# Designing an antibody against a YicS family protein

The target is a YicS family protein from *Pantoea*; the sequence shown may be one domain of it.

Target sequence: MPAHRKFSMANSAYENLAFALRQQTITDDLRQKCQIPATVTDEQLRTRFLNSTHDNSAVLSAVKALTENNQQRYQTSLHQVNCPE

Starting antibody Fv, VH and VL: VH: DVQLQESGPSLVKPSQTLSLTCSVTGDSISNNFSSWIRKFPGNRLEYMGYVDPNGDTEYNPSLKSRISITRDTSKNQYYLDLNSVTTEDTATYYCANNLFKYWGQGTLVTVSA VL: DIVLTQSPATLSVTPGNSVSLSCRASQSIFRLLHWYQQKSHESPRLLIKAGYTLQSGIPSRFSGSGSGTDFTLSINSVETEDFGMYFCQQLASEILTFGGGTKLEIK

Structure prediction before any mutation:
Amino acid sequence: MPAHRKFSMANSAYENLAFALRQQTITDDLRQKCQIPATVTDEQLRTRFLNSTHDNSAVLSAVKALTENNQQRYQTSLHQVNCPE
Amino acid sequence: DVQLQESGPSLVKPSQTLSLTCSVTGDSISNNFSSWIRKFPGNRLEYMGYVDPNGDTEYNPSLKSRISITRDTSKNQYYLDLNSVTTEDTATYYCANNLFKYWGQGTLVTVSA
Amino acid sequence: DIVLTQSPATLSVTPGNSVSLSCRASQSIFRLLHWYQQKSHESPRLLIKAGYTLQSGIPSRFSGSGSGTDFTLSINSVETEDFGMYFCQQLASEILTFGGGTKLEIK
């Protein structure tokens, strides 16, 4: 499954528990990095990052690192993410 | 707020089926992973399995021949059946939902002749 | 199965001091590890998910660190309500497993 689709999938479409946890992990990290309030749902948050006018290649790289269990690449990619307005 | 509550018998005889219910309020089980976990005497925790948002199940292989997890989304409840119990199945049983964020209070089930 | 080894088994501390609890995985689990507190006659309470993420309502004196195989739960300035059992749980494989726990008790 392409990284874009893996990031944007709704909770009810999760393939398994481990996938669901990985998707939630990046969502939580992005919320903390960009100080996104709890009133924004996880789905709305994911949509903001995918529809941003900024380059979202860092988000997609972070998703790929998650699926590969690559902690170093995940942290590097997460650091490079631009926060949407 | 999401709340989970286990219910069912506290005493089951060997060879019988242990049957428990988890009642969930504050969120729909239709969109969540719904899990069962048990804690043995001596503080050892064991993950038993889940039913997912599609209604598909995954079980701990150590239990796979004896366990069944089902749900009724109209009642917002899910269930544990554990067949052919022995005294080694004596434990406190927990349900958990929302990727282990919310847990029930637990119910002690004793398997004894 | 992925084995989680928690150490020490028991940790005695005077309130006000800081402690670190260790959880070691038998193989890399990325950061897919939860930390729980369980007090007597209560259910597990999720403190930290995915290695680092402090849960809502959990005091900021709790923090998680580590990745791969070596994970640490840190409690800065332990308070009397912090005494109890602490468990780690890995969620990286289909067969979820828990550590054996660390009992945090008053010195």
């Amino acid at each position: 499954m392409p990284a874009h689709r893996k990031f944007s999938m709704a909770n009810s479409a999760y393939e398994n528990l481990a996938f669901a946890l990985r998707q939630q992990t990046i969502t939580d990290d992005l919320r903390q990095k960009c100080q996104i309030p709890a009133t924004v749902t996880d789905e709305q948050l994911r949509t903001r990052f995918l529809n941003s006018t900024h380059d979202n290649s860092a988000v997609l790289s972070a998703v790929k690192a998650l699926t590969e269990n690559n902690q170093q690449r995940y942290q590097t990619s997460l650091h490079q993410v631009n926060c949407p307005e | 707020d999401v709340q989970l509550q286990e219910s069912g018998p506290s005493l089951v005889k060997p060879s019988q089926t242990l049957s428990l219910t988890c009642s969930v309020t504050g969120d729909s089980i239709s969109n969540n992973f719904s899990s069962w976990i048990r804690k043995f005497p001596g503080n050892r925790l064991e993950y038993m399995g889940y039913v997912d948002p599609n209604g598909d199940t995954e079980y701990n292989p150590s239990l796979k021949s004896r366990i069944s997890i089902t749900r009724d989304t109209s009642k917002n409840q899910y269930y544990l059946d554990l067949n052919s119990v022995t005294t080694e199945d004596t434990a406190t049983y927990y349900c958990a939902n929302n990727l282990f964020k919310y847990w029930g209070q637990g119910t002690l089930v004793t398997v004894s002749a | 199965d992925i084995v989680l080894t928690q150490s020490p088994a028991t940790l005695s501390v005077t309130p006000g001091n800081s402690v670190s609890l260790s959880c070691r995985a038998s193989q890399s689990i990325f950061r897919l590890l939860h930390w729980y507190q369980q007090k007597s006659h209560e259910s597990p309470r999720l403190l930290i998910k995915a290695g680092y993420t402090l849960q809502s309502g959990i005091p900021s004196r709790f923090s998680g660190s580590g990745s791969g195989t070596d994970f640490t739960l840190s409690i800065n300035s332990v308070e009397t309500e912090d005494f109890g059992m602490y468990f780690c749980q890995q969620l990286a494989s289909e067969i979820l497993t828990f550590g054996g726990g660390t009992k945090l008790e008053i010195k």

Every structure and every binding outcome described here was computed, and none has been measured in a laboratory.

## 1. VH N54D / VL F30L

The first round made two mutations in the starting design, N54D in CDR-H2 of VH and F30L in CDR-L1 of VL (residues are counted straight along each chain). The double mutant is expected to be a weaker binder than the starting design, which therefore stayed the best design so far. Before the change, VL Phe30 lay against a patch of the target made of Leu66, Asn69, Gln71 and Tyr74, while VH Asn54 only grazed target Ser12 and Tyr14. Afterward, neither new residue was placed with any confidence at the interface. Losing the aromatic ring of Phe30 may have cost contact with this patch, but the two mutations came together, so the blame cannot be divided between them.

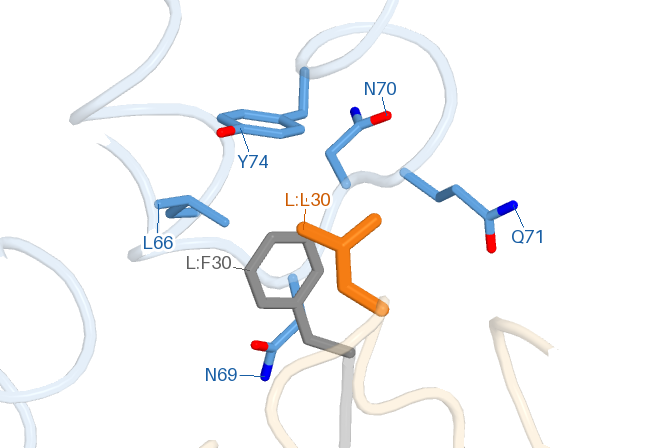
Close-up of VL F30L, with the old side chain in gray, the new one in orange, and target residues Leu66, Asn69, Asn70, Gln71 and Tyr74 in blue. These views use one predicted model apiece and draw its polar contacts as dashes; the text goes by what most predictions agree on, which may be fewer bonds.

## 2. VH F33Y / VL S93T

This round paired F33Y in CDR-H1 of VH with S93T in CDR-L3 of VL. The modelled interaction got stronger, and the pair was carried forward as the best design so far. VH Phe33 had rested against target Tyr14, Asn16, Leu17 and Ala20. Tyr33 kept the last three, touched Glu15 in place of Tyr14, and used its side chain to hydrogen-bond to the backbone of Glu15. Nearby, VH Asn31 gained a hydrogen bond to target Tyr14, and VH Pro53 moved its contact from Ser12 to Tyr14. VL residue 93 had no steady target contact before or after. The polar hydroxyl that tyrosine adds to the ring is a plausible source of the gain, though S93T was never tested alone.

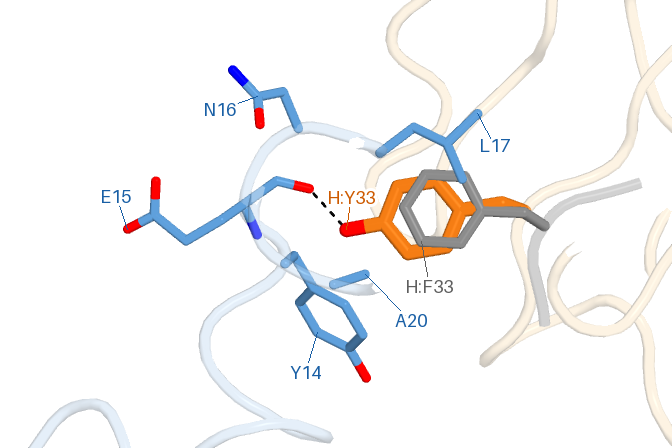
Close-up of VH F33Y with target residues Tyr14, Glu15, Asn16, Leu17 and Ala20.

## 3. VL K49R

Here a single mutation, K49R, was made at a VL framework position. The result is expected to be a stronger binder, and it became the best design so far. VL Lys49 had formed a salt bridge with target Asp28 and had both touched and hydrogen-bonded to Gln24. Arg49 kept the salt bridge and the contact with Gln24 but lost the hydrogen bond. The positive charge opposite an aspartate was thus preserved, which makes sense chemically, but the listed contacts do not explain why arginine came out ahead of lysine.

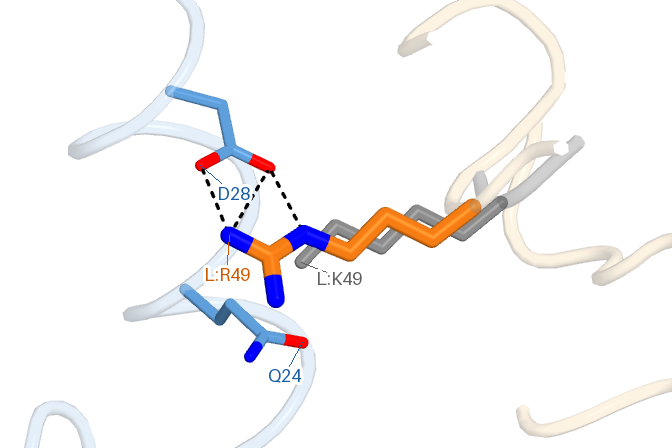
Close-up of VL K49R with target residues Gln24 and Asp28.

## 4. VH L99P

L99P replaced a leucine in CDR-H3 of VH with proline. With it, the design is expected to be a weaker binder, so the best design so far was unchanged. VH Leu99 had sat against target Ala20, Leu21 and Gln24, all on one helix. Pro99 still met Leu21 and picked up Leu17, but it lost Ala20 and Gln24. VH Tyr33 also lost its contact with Glu15, though not its hydrogen bond there. Proline is smaller and more rigid than leucine, and probably filled this site less well.

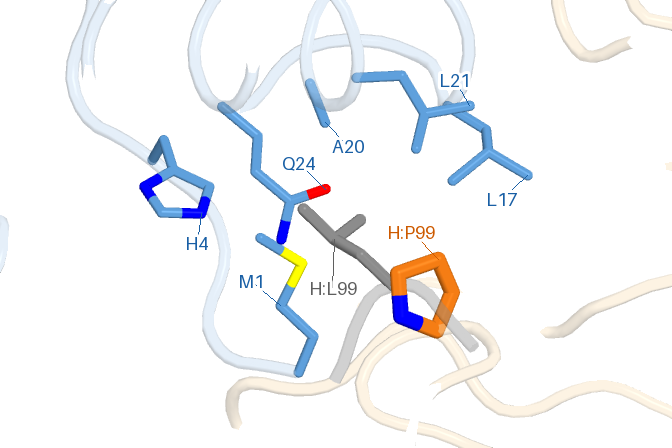
Close-up of VH L99P with target residues Met1, His4, Leu17, Ala20, Leu21 and Gln24.

## 5. VL A92Y

In CDR-L3 of VL, A92Y swapped a very small side chain for a large aromatic one. The predicted binding was essentially level, and the mutation was not carried forward. VL Ala92 had only brushed target Ala18 and Arg22. Tyr92 looked much busier: its side chain hydrogen-bonded to the backbone of target Leu66, Thr67 and Asn69 and lay against Asn69, while its own backbone hydrogen-bonded to Arg22. The contacts do not show why so many additions brought no predicted gain. The round is a useful reminder that a longer list of contacts need not mean a better design.

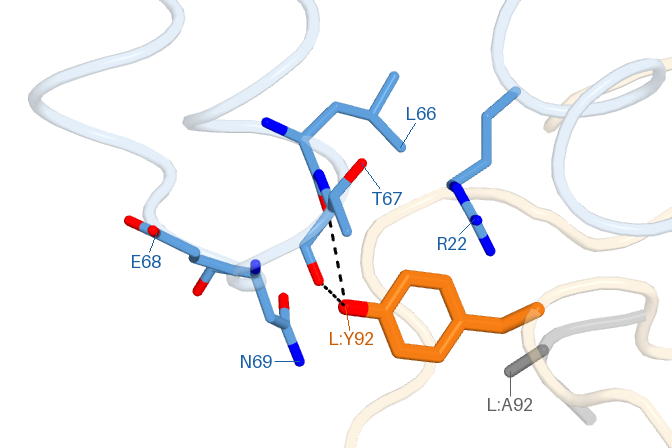
Close-up of VL A92Y with target residues Arg22, Leu66, Thr67, Glu68 and Asn69.

## 6. VH N32S / VH Y33M

Two neighboring CDR-H1 residues of VH changed together in this round, N32S and Y33M. The modelled interaction got weaker, leaving the best design so far in place. VH residue 32 had no steady target contact in either form. At position 33, Tyr33 had hydrogen-bonded to the backbone of target Glu15 and touched Glu15, Asn16, Leu17 and Ala20; Met33 reached only Ala13 and Leu17. The hydrogen bond between VH Asn31 and target Tyr14 disappeared as well. Methionine has neither a ring nor a hydroxyl, which probably matters here, although N32S may have contributed.

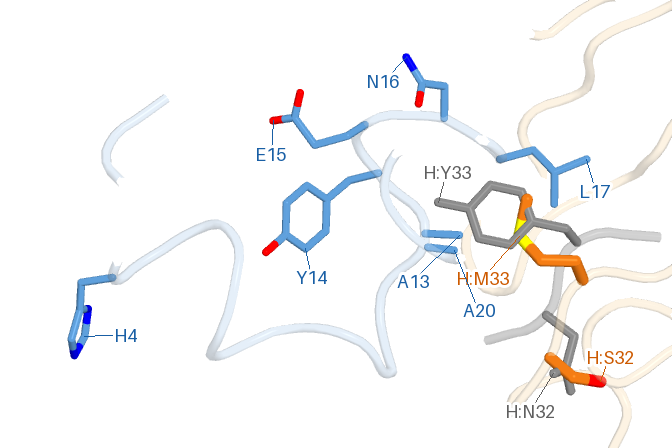
Close-up of VH N32S / Y33M with target residues His4, Ala13, Tyr14, Glu15, Asn16, Leu17 and Ala20.

## 7. VH Y50S

Y50S cut a CDR-H2 tyrosine of VH down to serine. The mutant is expected to be a weaker binder and was set aside. VH Tyr50 had lain against target Leu17 and hydrogen-bonded through its side chain to that residue's backbone, whereas Ser50 scarcely reached Leu17. The whole pose shifted. VH Glu58 took up a hydrogen bond to the Leu17 backbone and VL Arg49 gained one to Gln24, but VH Asn31 lost its bond to Tyr14, and VH Tyr33 exchanged its bond to the Glu15 backbone for one to Asn16. Serine is probably too small to replace the nonpolar contact that tyrosine's ring made with Leu17.

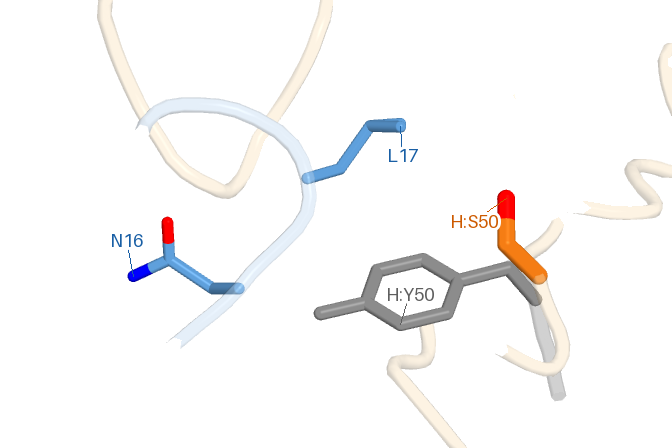
Close-up of VH Y50S with target residues Asn16 and Leu17.

## 8. VL L91Y

L91Y exchanged a leucine for a tyrosine in CDR-L3 of VL. The modelled interaction got stronger, and the mutation was carried forward into the best design so far. VL Leu91 had rested against target Leu21. Tyr91 kept that contact and added a hydrogen bond to Thr25 on the same helix. The pose shifted too: VH Tyr47 now met Leu17, VH Tyr50 met Asn16 and VH Phe100 met Leu21, while VL Phe30 lost Asn69 and VL Glu94 lost a hydrogen bond to the Ala18 backbone. A ring for the leucine and a polar group for the threonine is a likely reason for the gain, though the wider shift may share in it.

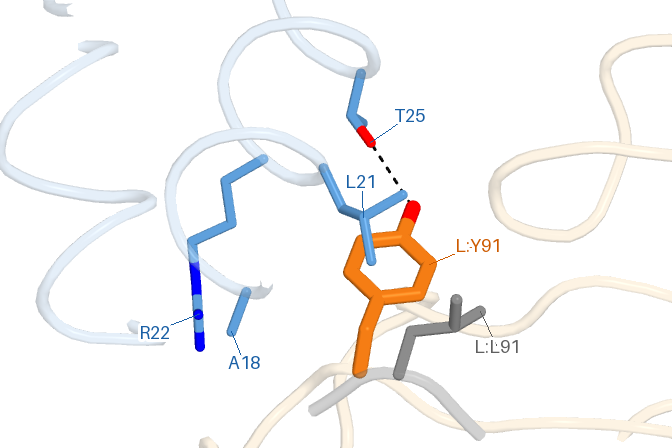
Close-up of VL L91Y with target residues Ala18, Leu21, Arg22 and Thr25.

## 9. VL L96F

Also in CDR-L3 of VL, L96F replaced leucine with the bulkier phenylalanine. Predicted binding stayed about the same, so the best design so far was kept. VL Leu96 had made only slight contact with target Leu17 and Leu21, while Phe96 settled against Leu17, Ala18 and Leu21. Elsewhere, VH Tyr47 lost Leu17 and VH Leu99 lost Ala20. The new nonpolar contacts may simply have been offset by those losses.

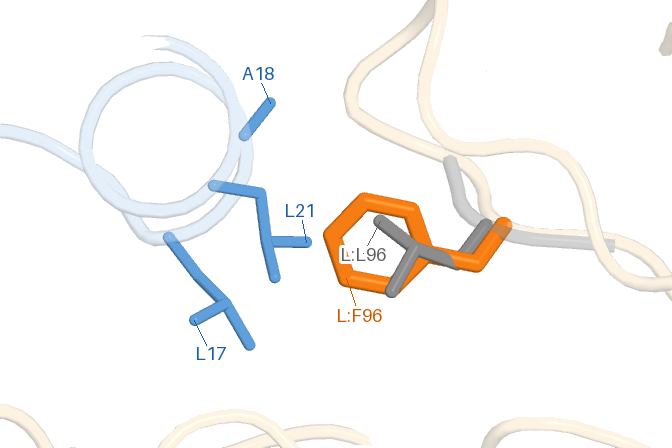
Close-up of VL L96F with target residues Leu17, Ala18 and Leu21.

## 10. VH L99V

This round returned to CDR-H3 of VH with L99V, a modest trim of the side chain. The mutant is expected to be a weaker binder and was not kept. VH Leu99 had touched target Ala20, Leu21 and Gln24; Val99 held the first two but lost Gln24. VH Tyr33 lost its contact with Glu15 and VH Pro53 its contact with Tyr14, while VL Tyr91 and VL Leu96 gained some. As with proline at this position, the shorter side chain probably left the site less well filled.

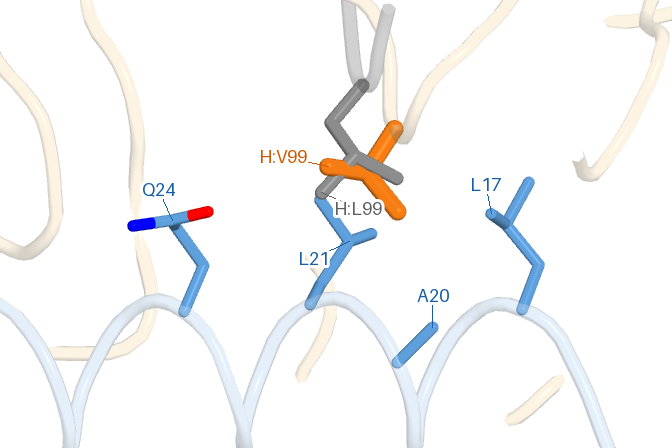
Close-up of VH L99V with target residues Leu17, Ala20, Leu21 and Gln24.

## 11. VL T53D

T53D put a negative charge into CDR-L2 of VL. The modelled interaction got weaker, and the best design so far stood. VL Thr53 had rested against target Asp28. Asp53 instead brought its charge close to both Asp28 and Asp29. Repulsion between like charges is the probable reason.

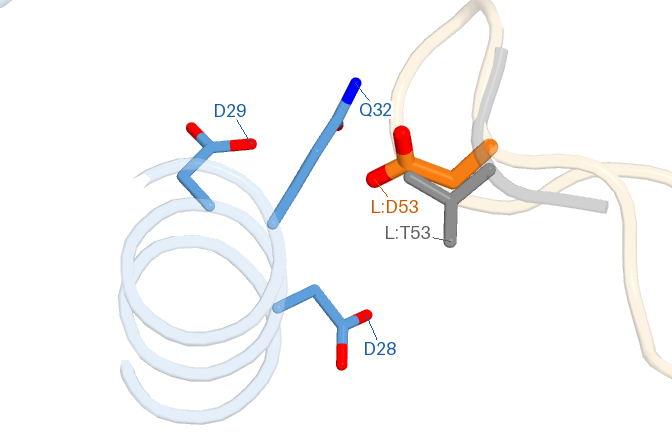
Close-up of VL T53D with target residues Asp28, Asp29 and Gln32.

## 12. VH Y33V

Y33V tested CDR-H1 position 33 of VH again, this time on its own. The result is expected to be a weaker binder, and Tyr33 was retained. Val33 kept only the contact with target Leu17, losing Glu15, Asn16 and Ala20 along with the hydrogen bond to the Glu15 backbone. New contacts from VL Tyr91 to Arg22 and from VL Leu96 to Leu17 did not make up the difference. Valine is small and nonpolar, so it probably could not replace either the reach or the polar group of tyrosine.

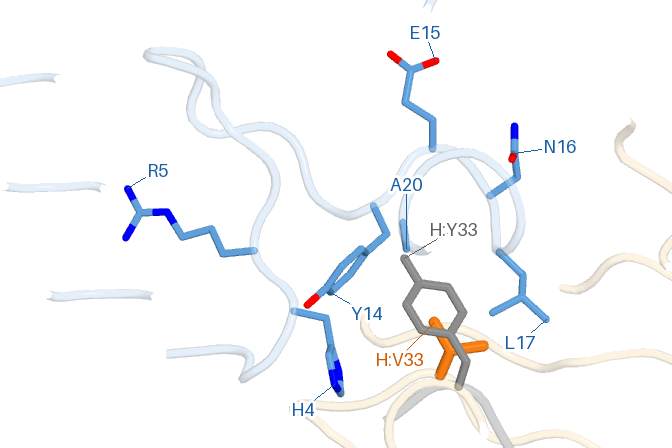
Close-up of VH Y33V with target residues His4, Arg5, Tyr14, Glu15, Asn16, Leu17 and Ala20.

## 13. VH Y50F

At CDR-H2 position 50 of VH, Y50F removed a hydroxyl and left the ring. Predicted binding was about the same, and the best design so far did not change. Phe50 still lay against target Asn16 and Leu17, but the hydrogen bond to the Leu17 backbone was gone. Set beside the serine mutant, this suggests that the ring matters more here than the hydroxyl.

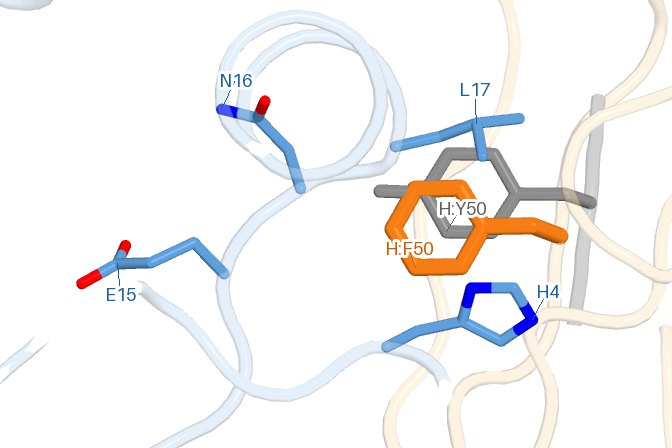
Close-up of VH Y50F with target residues His4, Glu15, Asn16 and Leu17.

## 14. VL R49K / VL A92Y

This round combined R49K in the VL framework with A92Y in CDR-L3. No clear change in binding was predicted, and neither mutation was carried forward. Lys49 kept the salt bridge with target Asp28 but lost the contact with Gln24. At position 92, the backbone had hydrogen-bonded to Arg22 and Asn69; with Tyr92 it kept only the bond to Arg22, while the side chain lay against Asn69. Keeping the positive charge at position 49 may help explain the small effect, but the pairing could hide opposing contributions.

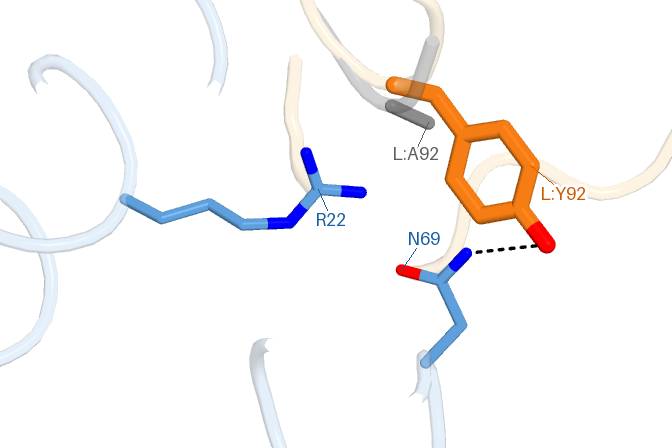
Close-up of VL A92Y with target residues Arg22 and Asn69.

## 15. VL R31M

R31M replaced a charged CDR-L1 residue of VL with a nonpolar one. The mutant is expected to be a far weaker binder, and the best design so far was kept. VL Arg31 had formed a salt bridge with target Asp29. Met31 could not, and touched Tyr74 instead. VL Phe30 and VL Tyr52 gained contacts, while VH Tyr50 lost Asn16 and VL Thr53 lost Asp28. Removing the positive charge that faced Asp29 is the likeliest reason for so large a drop.

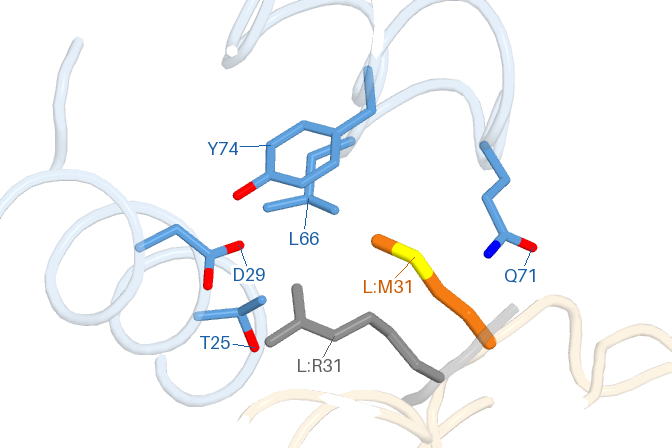
Close-up of VL R31M with target residues Thr25, Asp29, Leu66, Gln71 and Tyr74.

## The overall best design

The best design overall was the one reached in round 8, carrying VH F33Y and VL K49R, L91Y and S93T. It is expected to be a far stronger binder than the starting design.

Final antibody Fv, VH and VL: VH: DVQLQESGPSLVKPSQTLSLTCSVTGDSISNNYSSWIRKFPGNRLEYMGYVDPNGDTEYNPSLKSRISITRDTSKNQYYLDLNSVTTEDTATYYCANNLFKYWGQGTLVTVSA VL: DIVLTQSPATLSVTPGNSVSLSCRASQSIFRLLHWYQQKSHESPRLLIRAGYTLQSGIPSRFSGSGSGTDFTLSINSVETEDFGMYFCQQYATEILTFGGGTKLEIK

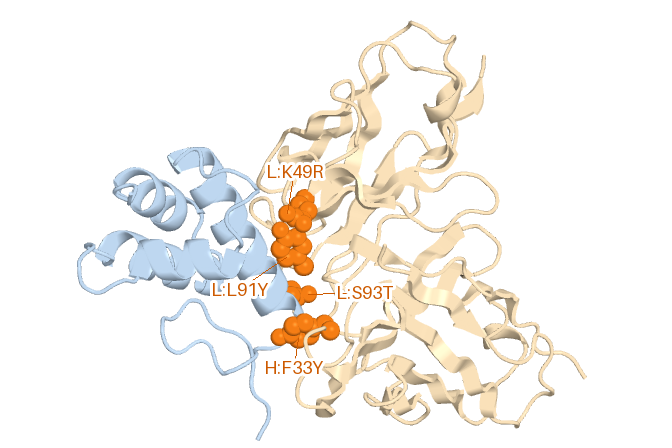
The whole final complex, with the target in pale blue, the binder in pale orange, and the side chains that differ from the start as orange spheres.

## What this target wants from a binder

The predictions favor aromatic side chains from VH around target residues 14 to 20. At VH position 33, tyrosine suits the site, and valine or the methionine variant was predicted to be worse. At VH position 50, a ring against Leu17 seems to be what counts: phenylalanine did about as well as tyrosine, and serine did not. VH position 99 favors leucine over the smaller valine and proline, next to Ala20, Leu21 and Gln24.

The acidic pair Asp28 and Asp29 calls for positive charge from VL. Arg31 is the clearest case, given the large predicted loss with methionine. Position 49 also carries a positive charge, but the preference for arginine over lysine is less certain, since going back to lysine alongside A92Y changed little. Negative charge is best kept away from here, as T53D showed.

VL position 91 favors tyrosine, which meets both Leu21 and Thr25. VL positions 92 and 96 tolerated larger aromatic side chains without predicted benefit. The roles of VL Phe30, VH Asn54 and VL Thr93 remain open, because each was changed only in company.